Biochemist: A tyrosine sits on a strand at this site on acyl-coenzyme A thioesterase THEM4 from Aeromonas. How does the 71-residue minibinder meet it?

The target sequence, possibly a single domain, is MISHARCMVCGIHNPDSLGIRFYQGEEGATEGLFIADERHQGYSDILHGGMTSTLLDAVMTHALLQRGIRGLTAELTVRFIAPIDIGSKVALSARIVDQRRGIYRLNAVASVGGIIVAKASAKFIKPKANDSAVAP

The starting binder is NNTRRITVIFETLAGSRVRAVLTSWIQGGRRRYSARYRRPKTGREVTVLLPKAESFPALALAAMNVADAEE

Predicted starting complex, target first:
């Protein structure tokens, strides 16, 4: 079973979870939809930038999870392009753009009404379990 | 008939992997929406109508909700 059961973004056993559902869409992109809620605001009526960063990291994490990869975020860079108003329906999308020897680079975007409002790039590192060439 | 299709892959809340073909088309002047997928419990392929959606992410969420309710 997936060990993300208590994840604050998608865990069904975390009562404080955002409950976001991710799916694999076209051309291998991982996608999801988040509805911005006043519980997640920073300044009045604007989504907290930390929450935006959390959402972008989560969609990238799930791009790896959907491929059976449990990577840890090593670097995360977020560009905030426009504020996200509370009440907005935020579309999230992520793609793996490079992978080499347990290092995965991903890009993600957050969009409102088809307009990109934030972008992220990240490096994820898979723990070293794959150093052995042992088959069961 | 302005038919559009996308394929999505998701995991139900019960942990089943579902591949669904989401279709949008115009019928009688109205845009209609459906999902076609194999039910995890029975293996049967079904086509279900979905509610109106503002976007494909919203349509995907609707499809996931229908699949969850069937499990």
């Amino acid at each position: 079973m997936i060990s993300h059961a208590r994840c604050m973004v998608c865990g069904i056993h975390n009562p404080d979870s955002l409950g976001i559902r991710f799916y694999q869409g076209e051309e291998g992109a991982t996608e999801g939809l988040f509805i911005a809620d006043e519980r997640h605001q920073g300044y009045s009526d604007i989504l907290h930038g930390g929450m935006t960063s959390t959402l972008l990291d989560a969609v990238m994490t799930h791009a790896l999870l959907q491929r059976g990869i449990r990577g840890l975020t090593a670097e995360l860079t977020v560009r905030f392009i426009a504020p996200i108003d509370i009440g907005s329906k935020v579309a999230l999308s992520a793609r793996i753009v490079d992978q080499r020897r347990g290092i995965y680079r991903l890009n993600a975007v957050a969009s409102v009404g088809g307009i990109i409002v934030a972008k992220a790039s990240a490096k994820f590192i898979k723990p070293k379990a794959n150093d052995s060439a042992v088959a069961p | 008939n302005n038919t559009r299709r996308i394929t999505v892959i998701f995991e139900t809340l019960a942990g089943s992997r579902v591949r669904a073909v989401l279709t949008s088309w115009i019928q009688g002047g109205r845009r209609r929406y459906s999902a076609r997928y194999r039910r995890p419990k029975t293996g049967r392929e079904v086509t279900v109508l979905l509610p109106k959606a503002e976007s494909f992410p919203a349509l995907a969420l609707a499809a996931m909700n229908v699949a969850d309710a069937e499990e």

Structural biologist: Every structure here is predicted, and each verdict on binding is computed from those models rather than measured. Target Tyr23 lies against binder Val8 and Phe10 on the first strand, and Ala60 and Met64 on the helix. Binder Ile9 pairs its backbone with target Gln24, while binder Glu54 and Asp68 form salt bridges with target Lys89 and Arg21, respectively.

Biochemist: What does Glu11Gln do on the binder's first strand?

Structural biologist: It is predicted to be neutral. Both residues make a backbone hydrogen bond with target Arg21, so the negative charge seems dispensable.

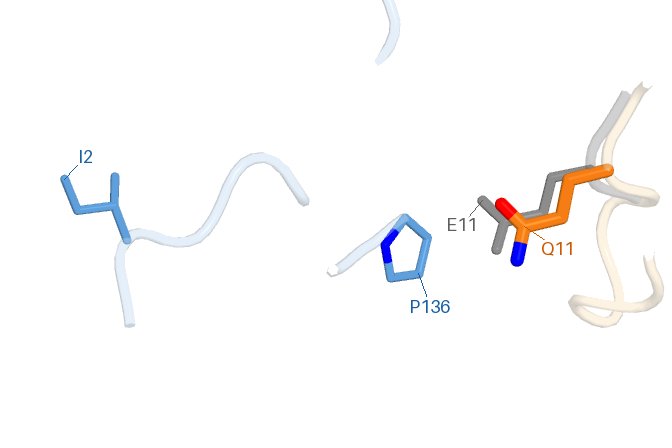
Glu11Gln near target Ile2 and Pro136, with the old side chain gray, the new one orange and target residues blue. Here and below, any dashes link polar atoms that lie close in one sampled model; the discussion ignores those that don't recur across predictions.

Biochemist: And Glu11Trp?

Structural biologist: Also neutral in the prediction. Tryptophan keeps the backbone bond and adds packing against target Gln24 and Gln66, while binder Ile9 loses its packing on Gln24. The gain and loss may cancel.

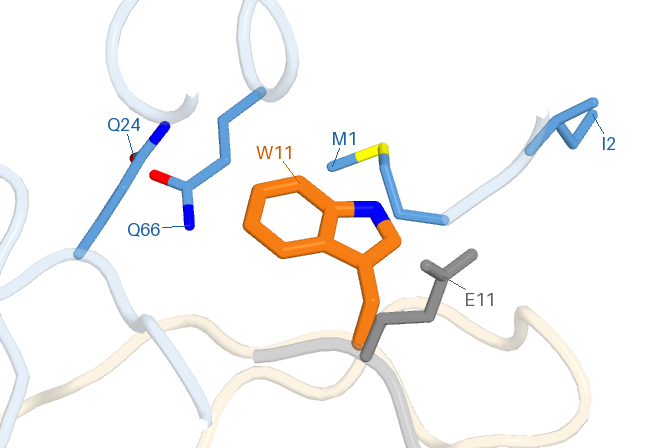
Glu11Trp with target Met1, Ile2, Gln24 and Gln66.

Biochemist: How about Leu61Pro + Met64Val + Asn65Met in the helix?

Structural biologist: That design is predicted to be deleterious, and it cannot be placed reliably. Beforehand, Met64 rests on target Arg21 and Tyr23, while Leu61 and Asn65 only graze target Leu33 and Arg21. Proline may disrupt the helix and valine may lack reach, but the effects cannot be separated.

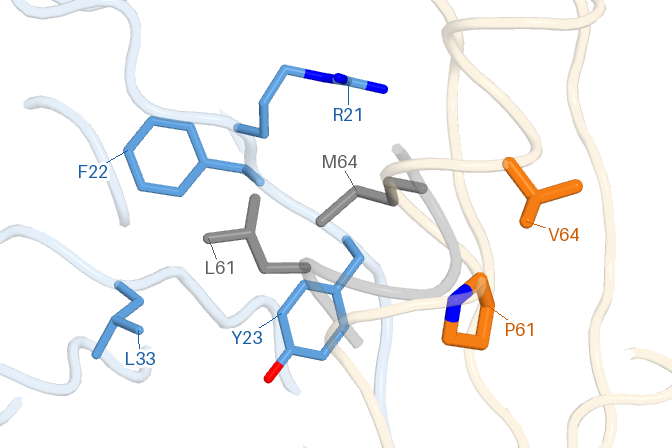
Leu61Pro and Met64Val laid onto the earlier pose, with target Arg21, Phe22, Tyr23 and Leu33.

Biochemist: What about Thr7Ser, in the first strand?

Structural biologist: The prediction is neutral. Either residue only brushes target Gln24, Gly25 and Glu26, so threonine's methyl group probably contributes little.

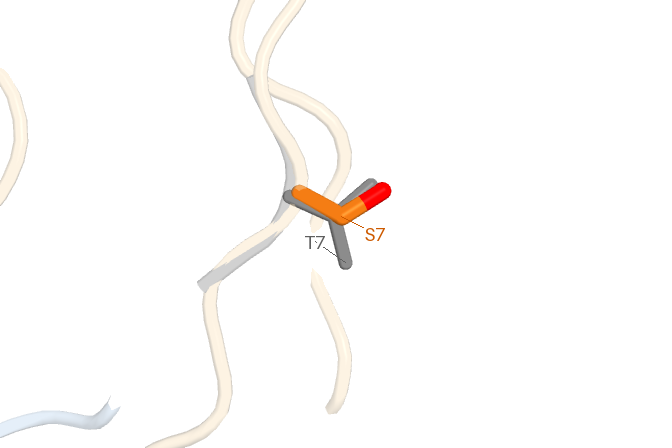
Thr7Ser, with no target residue close enough to draw.

Biochemist: And Met64Phe alone?

Structural biologist: It is predicted to be strongly deleterious. Methionine's packing against target Arg21 and Tyr23 gives way to an uncertain pose. A rigid ring probably cannot fit where the flexible chain does.

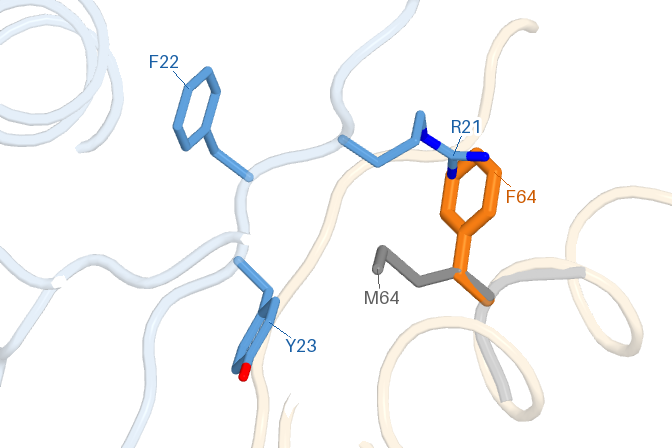
Met64Phe laid onto the earlier pose, with target Arg21, Phe22 and Tyr23.

Biochemist: What happens with Leu13Ala, in the loop after the first strand?

Structural biologist: No real change is predicted. Leucine leans on target Arg21 and alanine hardly reaches it, suggesting that this contact is worth little. The starting design remains the current lead.

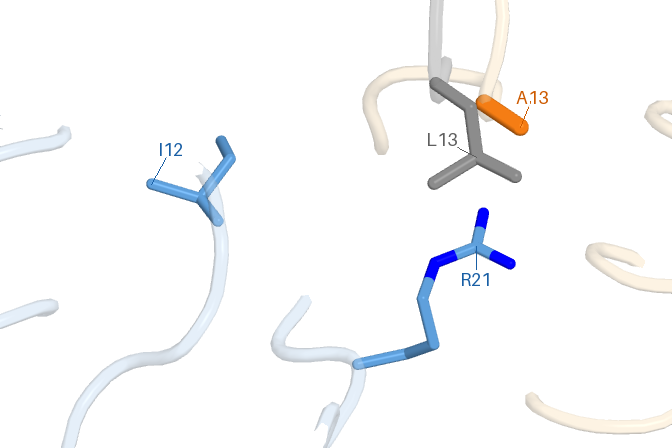
Leu13Ala with target Ile12 and Arg21.

Biochemist: And Ile6Arg, early in that strand?

Structural biologist: This edit is predicted to be beneficial, and the design becomes the current lead. Both side chains lie against target Glu26. A positive charge plausibly suits that acidic neighbor better, although no salt bridge appears.

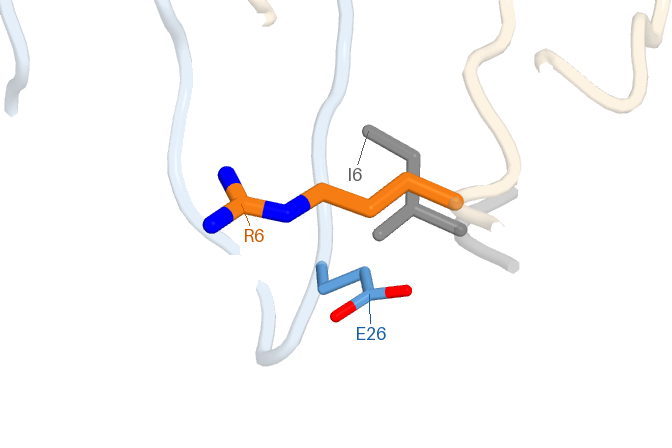
Ile6Arg beside target Glu26.

Biochemist: With Arg6 in place, what does Ala60Pro do?

Structural biologist: The predicted effect is strongly deleterious. Proline still touches target Tyr23, but binder Pro57 loses its contact with target Leu33. Lacking an amide hydrogen, the new proline may distort the helix.

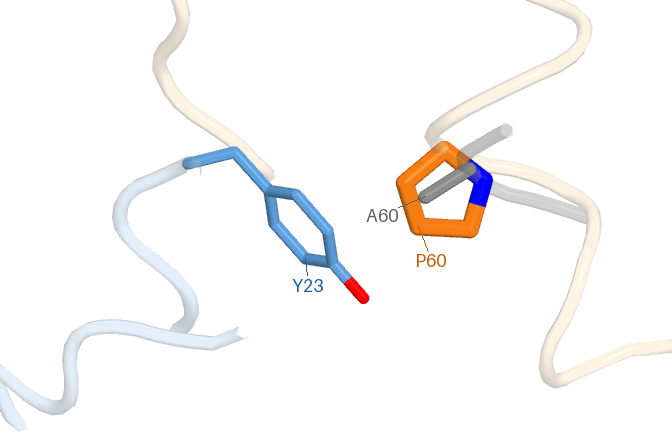
Ala60Pro beside target Tyr23.

Biochemist: How does Arg5His + Thr7Tyr + Val8Asp fare on the first strand?

Structural biologist: It is predicted to be strongly deleterious, leaving no dependable pose. In the current lead, Arg5 skims target Glu26, Thr7 skims Gln24 through Glu26, and Val8 packs against Tyr23. Putting a charge against that ring is a plausible cause, though all three edits could contribute.

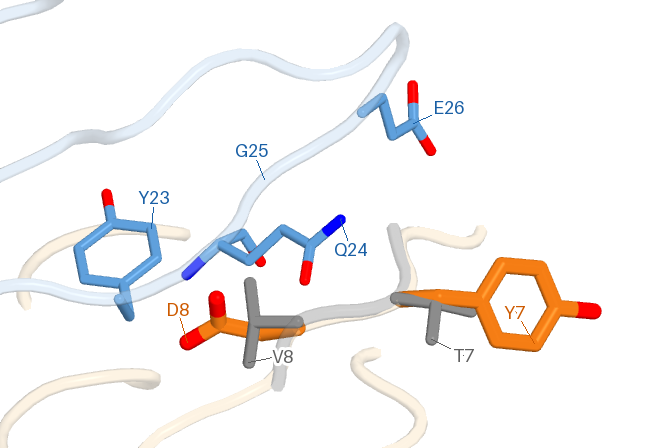
Val8Asp and Thr7Tyr laid onto the earlier pose, with target Tyr23, Gln24, Gly25 and Glu26.

Biochemist: What about Ala60Ile?

Structural biologist: Strongly deleterious, by the prediction. Isoleucine keeps alanine's contact with target Tyr23, but binder Val8 loses its own. Like proline, it costs another residue a contact, which suggests that the close fit here needs a small, helix-friendly side chain.

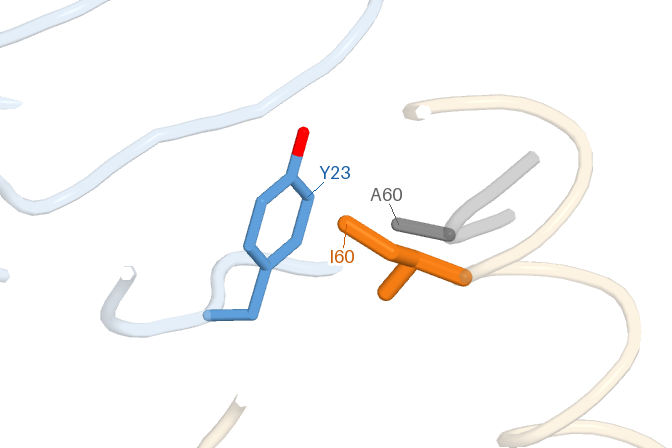
Ala60Ile beside target Tyr23.

Biochemist: And Glu11Gln, now alongside Arg6?

Structural biologist: Again it is predicted to be neutral, and it is not kept. The backbone bond to target Arg21 persists, and binder Glu54 stops packing against target Lys89 at no evident cost.

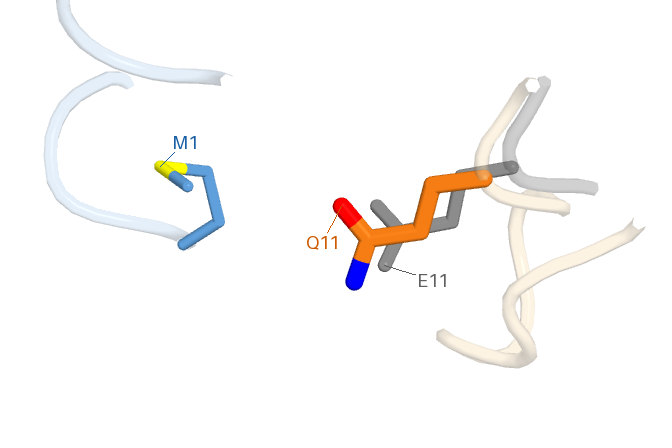
Glu11Gln with target Met1.

Biochemist: What does Ala58Glu do in the helix?

Structural biologist: It is predicted to be beneficial and joins Arg6 in the current lead. Alanine scarcely meets target Leu33, whereas glutamate lies along target Lys89 and forms a salt bridge with it. That pairing apparently outweighs the loss of binder Glu54's packing on the same lysine.

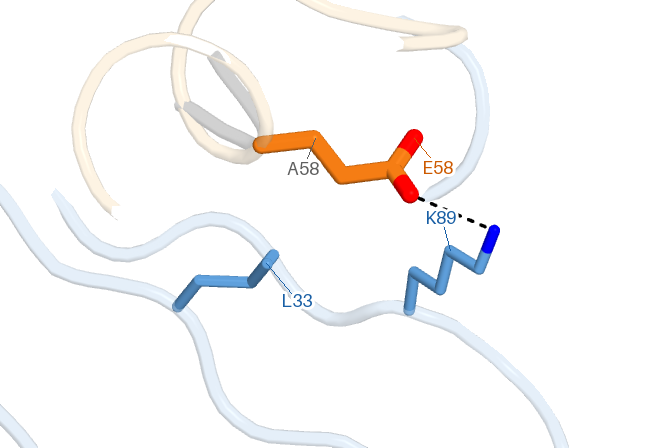
Ala58Glu with target Leu33 and Lys89.

Biochemist: How about Val8Phe + Glu11Gln + Leu59Ala?

Structural biologist: Together they are predicted to be beneficial, and all three carry forward. Phe8 takes over valine's contact with target Tyr23, Gln11 keeps the backbone bond to target Arg21, and helix position 59 has no consistent target contact before or after. Packing between aromatic rings could help, but no design isolates that edit.

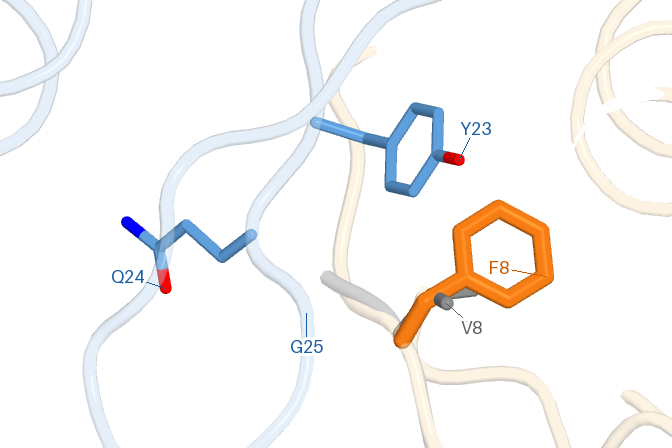
Val8Phe with target Tyr23, Gln24 and Gly25.

Biochemist: And Leu13Val in the loop?

Structural biologist: A neutral result is predicted, so leucine stays. Valine largely gives up the contact with target Arg21, while binder Leu61 gains one with target Leu33. As with alanine, shortening this side chain seems tolerable.

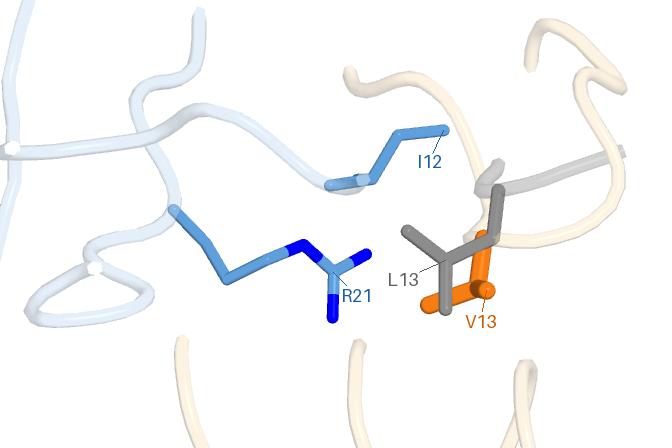
Leu13Val with target Ile12 and Arg21.

Biochemist: What comes of Phe8Gln + Arg17Tyr + Pro57Leu?

Structural biologist: The combination is predicted to be strongly deleterious. Position 8 still meets target Tyr23, and position 57 still meets target Ala91, its partner in the current lead. Position 17, on the second strand, trades a faint touch on target Gln24 for one on Met1. These contacts don't explain the drop, though a polar group against the tyrosine or a reshaped helix start might.

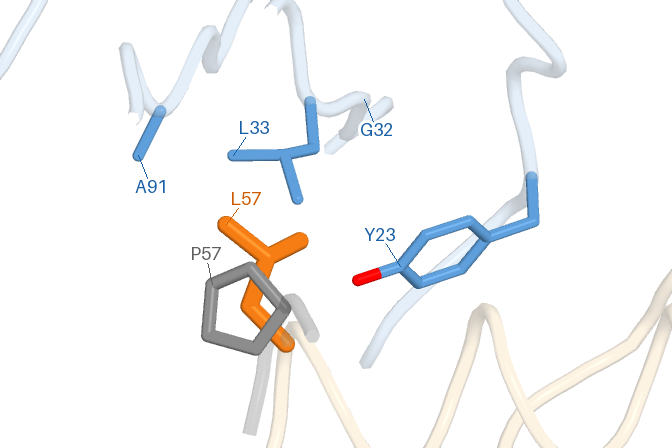
Pro57Leu with target Tyr23, Gly32, Leu33 and Ala91.

Biochemist: And Arg17Asn by itself?

Structural biologist: That is predicted to be neutral, leaving the current lead unchanged. Arginine's glancing contact with target Gln24 disappears, and it probably matters little.

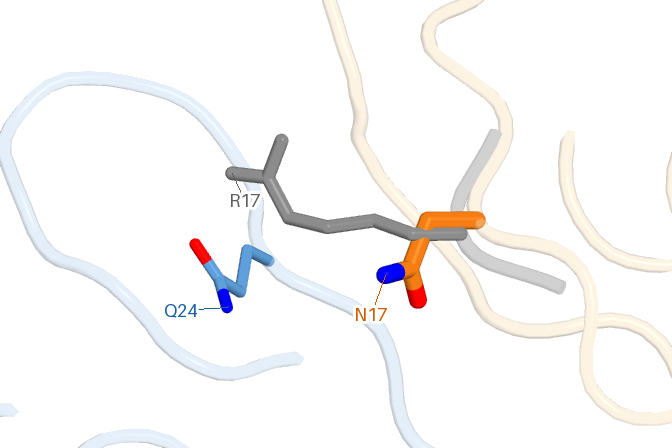
Arg17Asn with target Gln24.

Biochemist: What about Phe8Val + Ile9Thr + Asn65Gln?

Structural biologist: This design is predicted to be neutral and is not adopted. Valine still contacts target Tyr23, threonine preserves the backbone pairing with target Gln24, and position 65 loses its marginal touch on target Arg21. Valine's adequacy in this setting cautions against crediting Phe8 alone for the earlier gain.

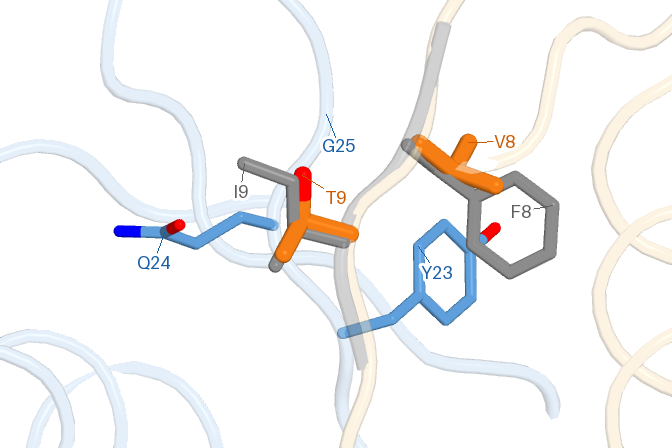
Phe8Val and Ile9Thr with target Tyr23, Gln24 and Gly25.

Biochemist: Which design ranks highest overall?

Structural biologist: The one carrying Ile6Arg + Val8Phe + Glu11Gln + Ala58Glu + Leu59Ala. Its predicted binding is far better than the starting design's, and its interface is modelled with confidence.

Its sequence is NNTRRRTFIFQTLAGSRVRAVLTSWIQGGRRRYSARYRRPKTGREVTVLLPKAESFPEAALAAMNVADAEE

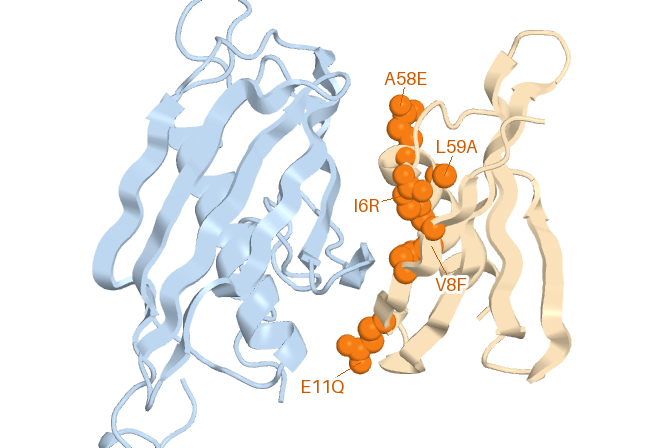
The final complex, with the target pale blue, the binder pale orange and side chains that differ from the start as orange spheres.

Biochemist: So what does this target want from a binder?

Structural biologist: The predictions favor a strand held by backbone hydrogen bonds, from binder positions 7, 9 and 11 to target Glu26, Gln24 and Arg21, with some freedom in those side chains. Around target Tyr23 they favor a close nonpolar fit: phenylalanine or valine at binder position 8, small alanine at 60 and flexible methionine at 64, with Pro57 against target Ala91. Complementary charges flank that patch, with binder Arg6 beside target Glu26, Glu58 paired with target Lys89, and Asp68, which no edit tests, paired with target Arg21.

Binder positions 13 and 17 appear more forgiving. The predictions disfavor proline or isoleucine at 60 and phenylalanine at 64. Polar residues at 8, leucine at 57 and proline at 61 also look risky, although that evidence comes only from combined edits.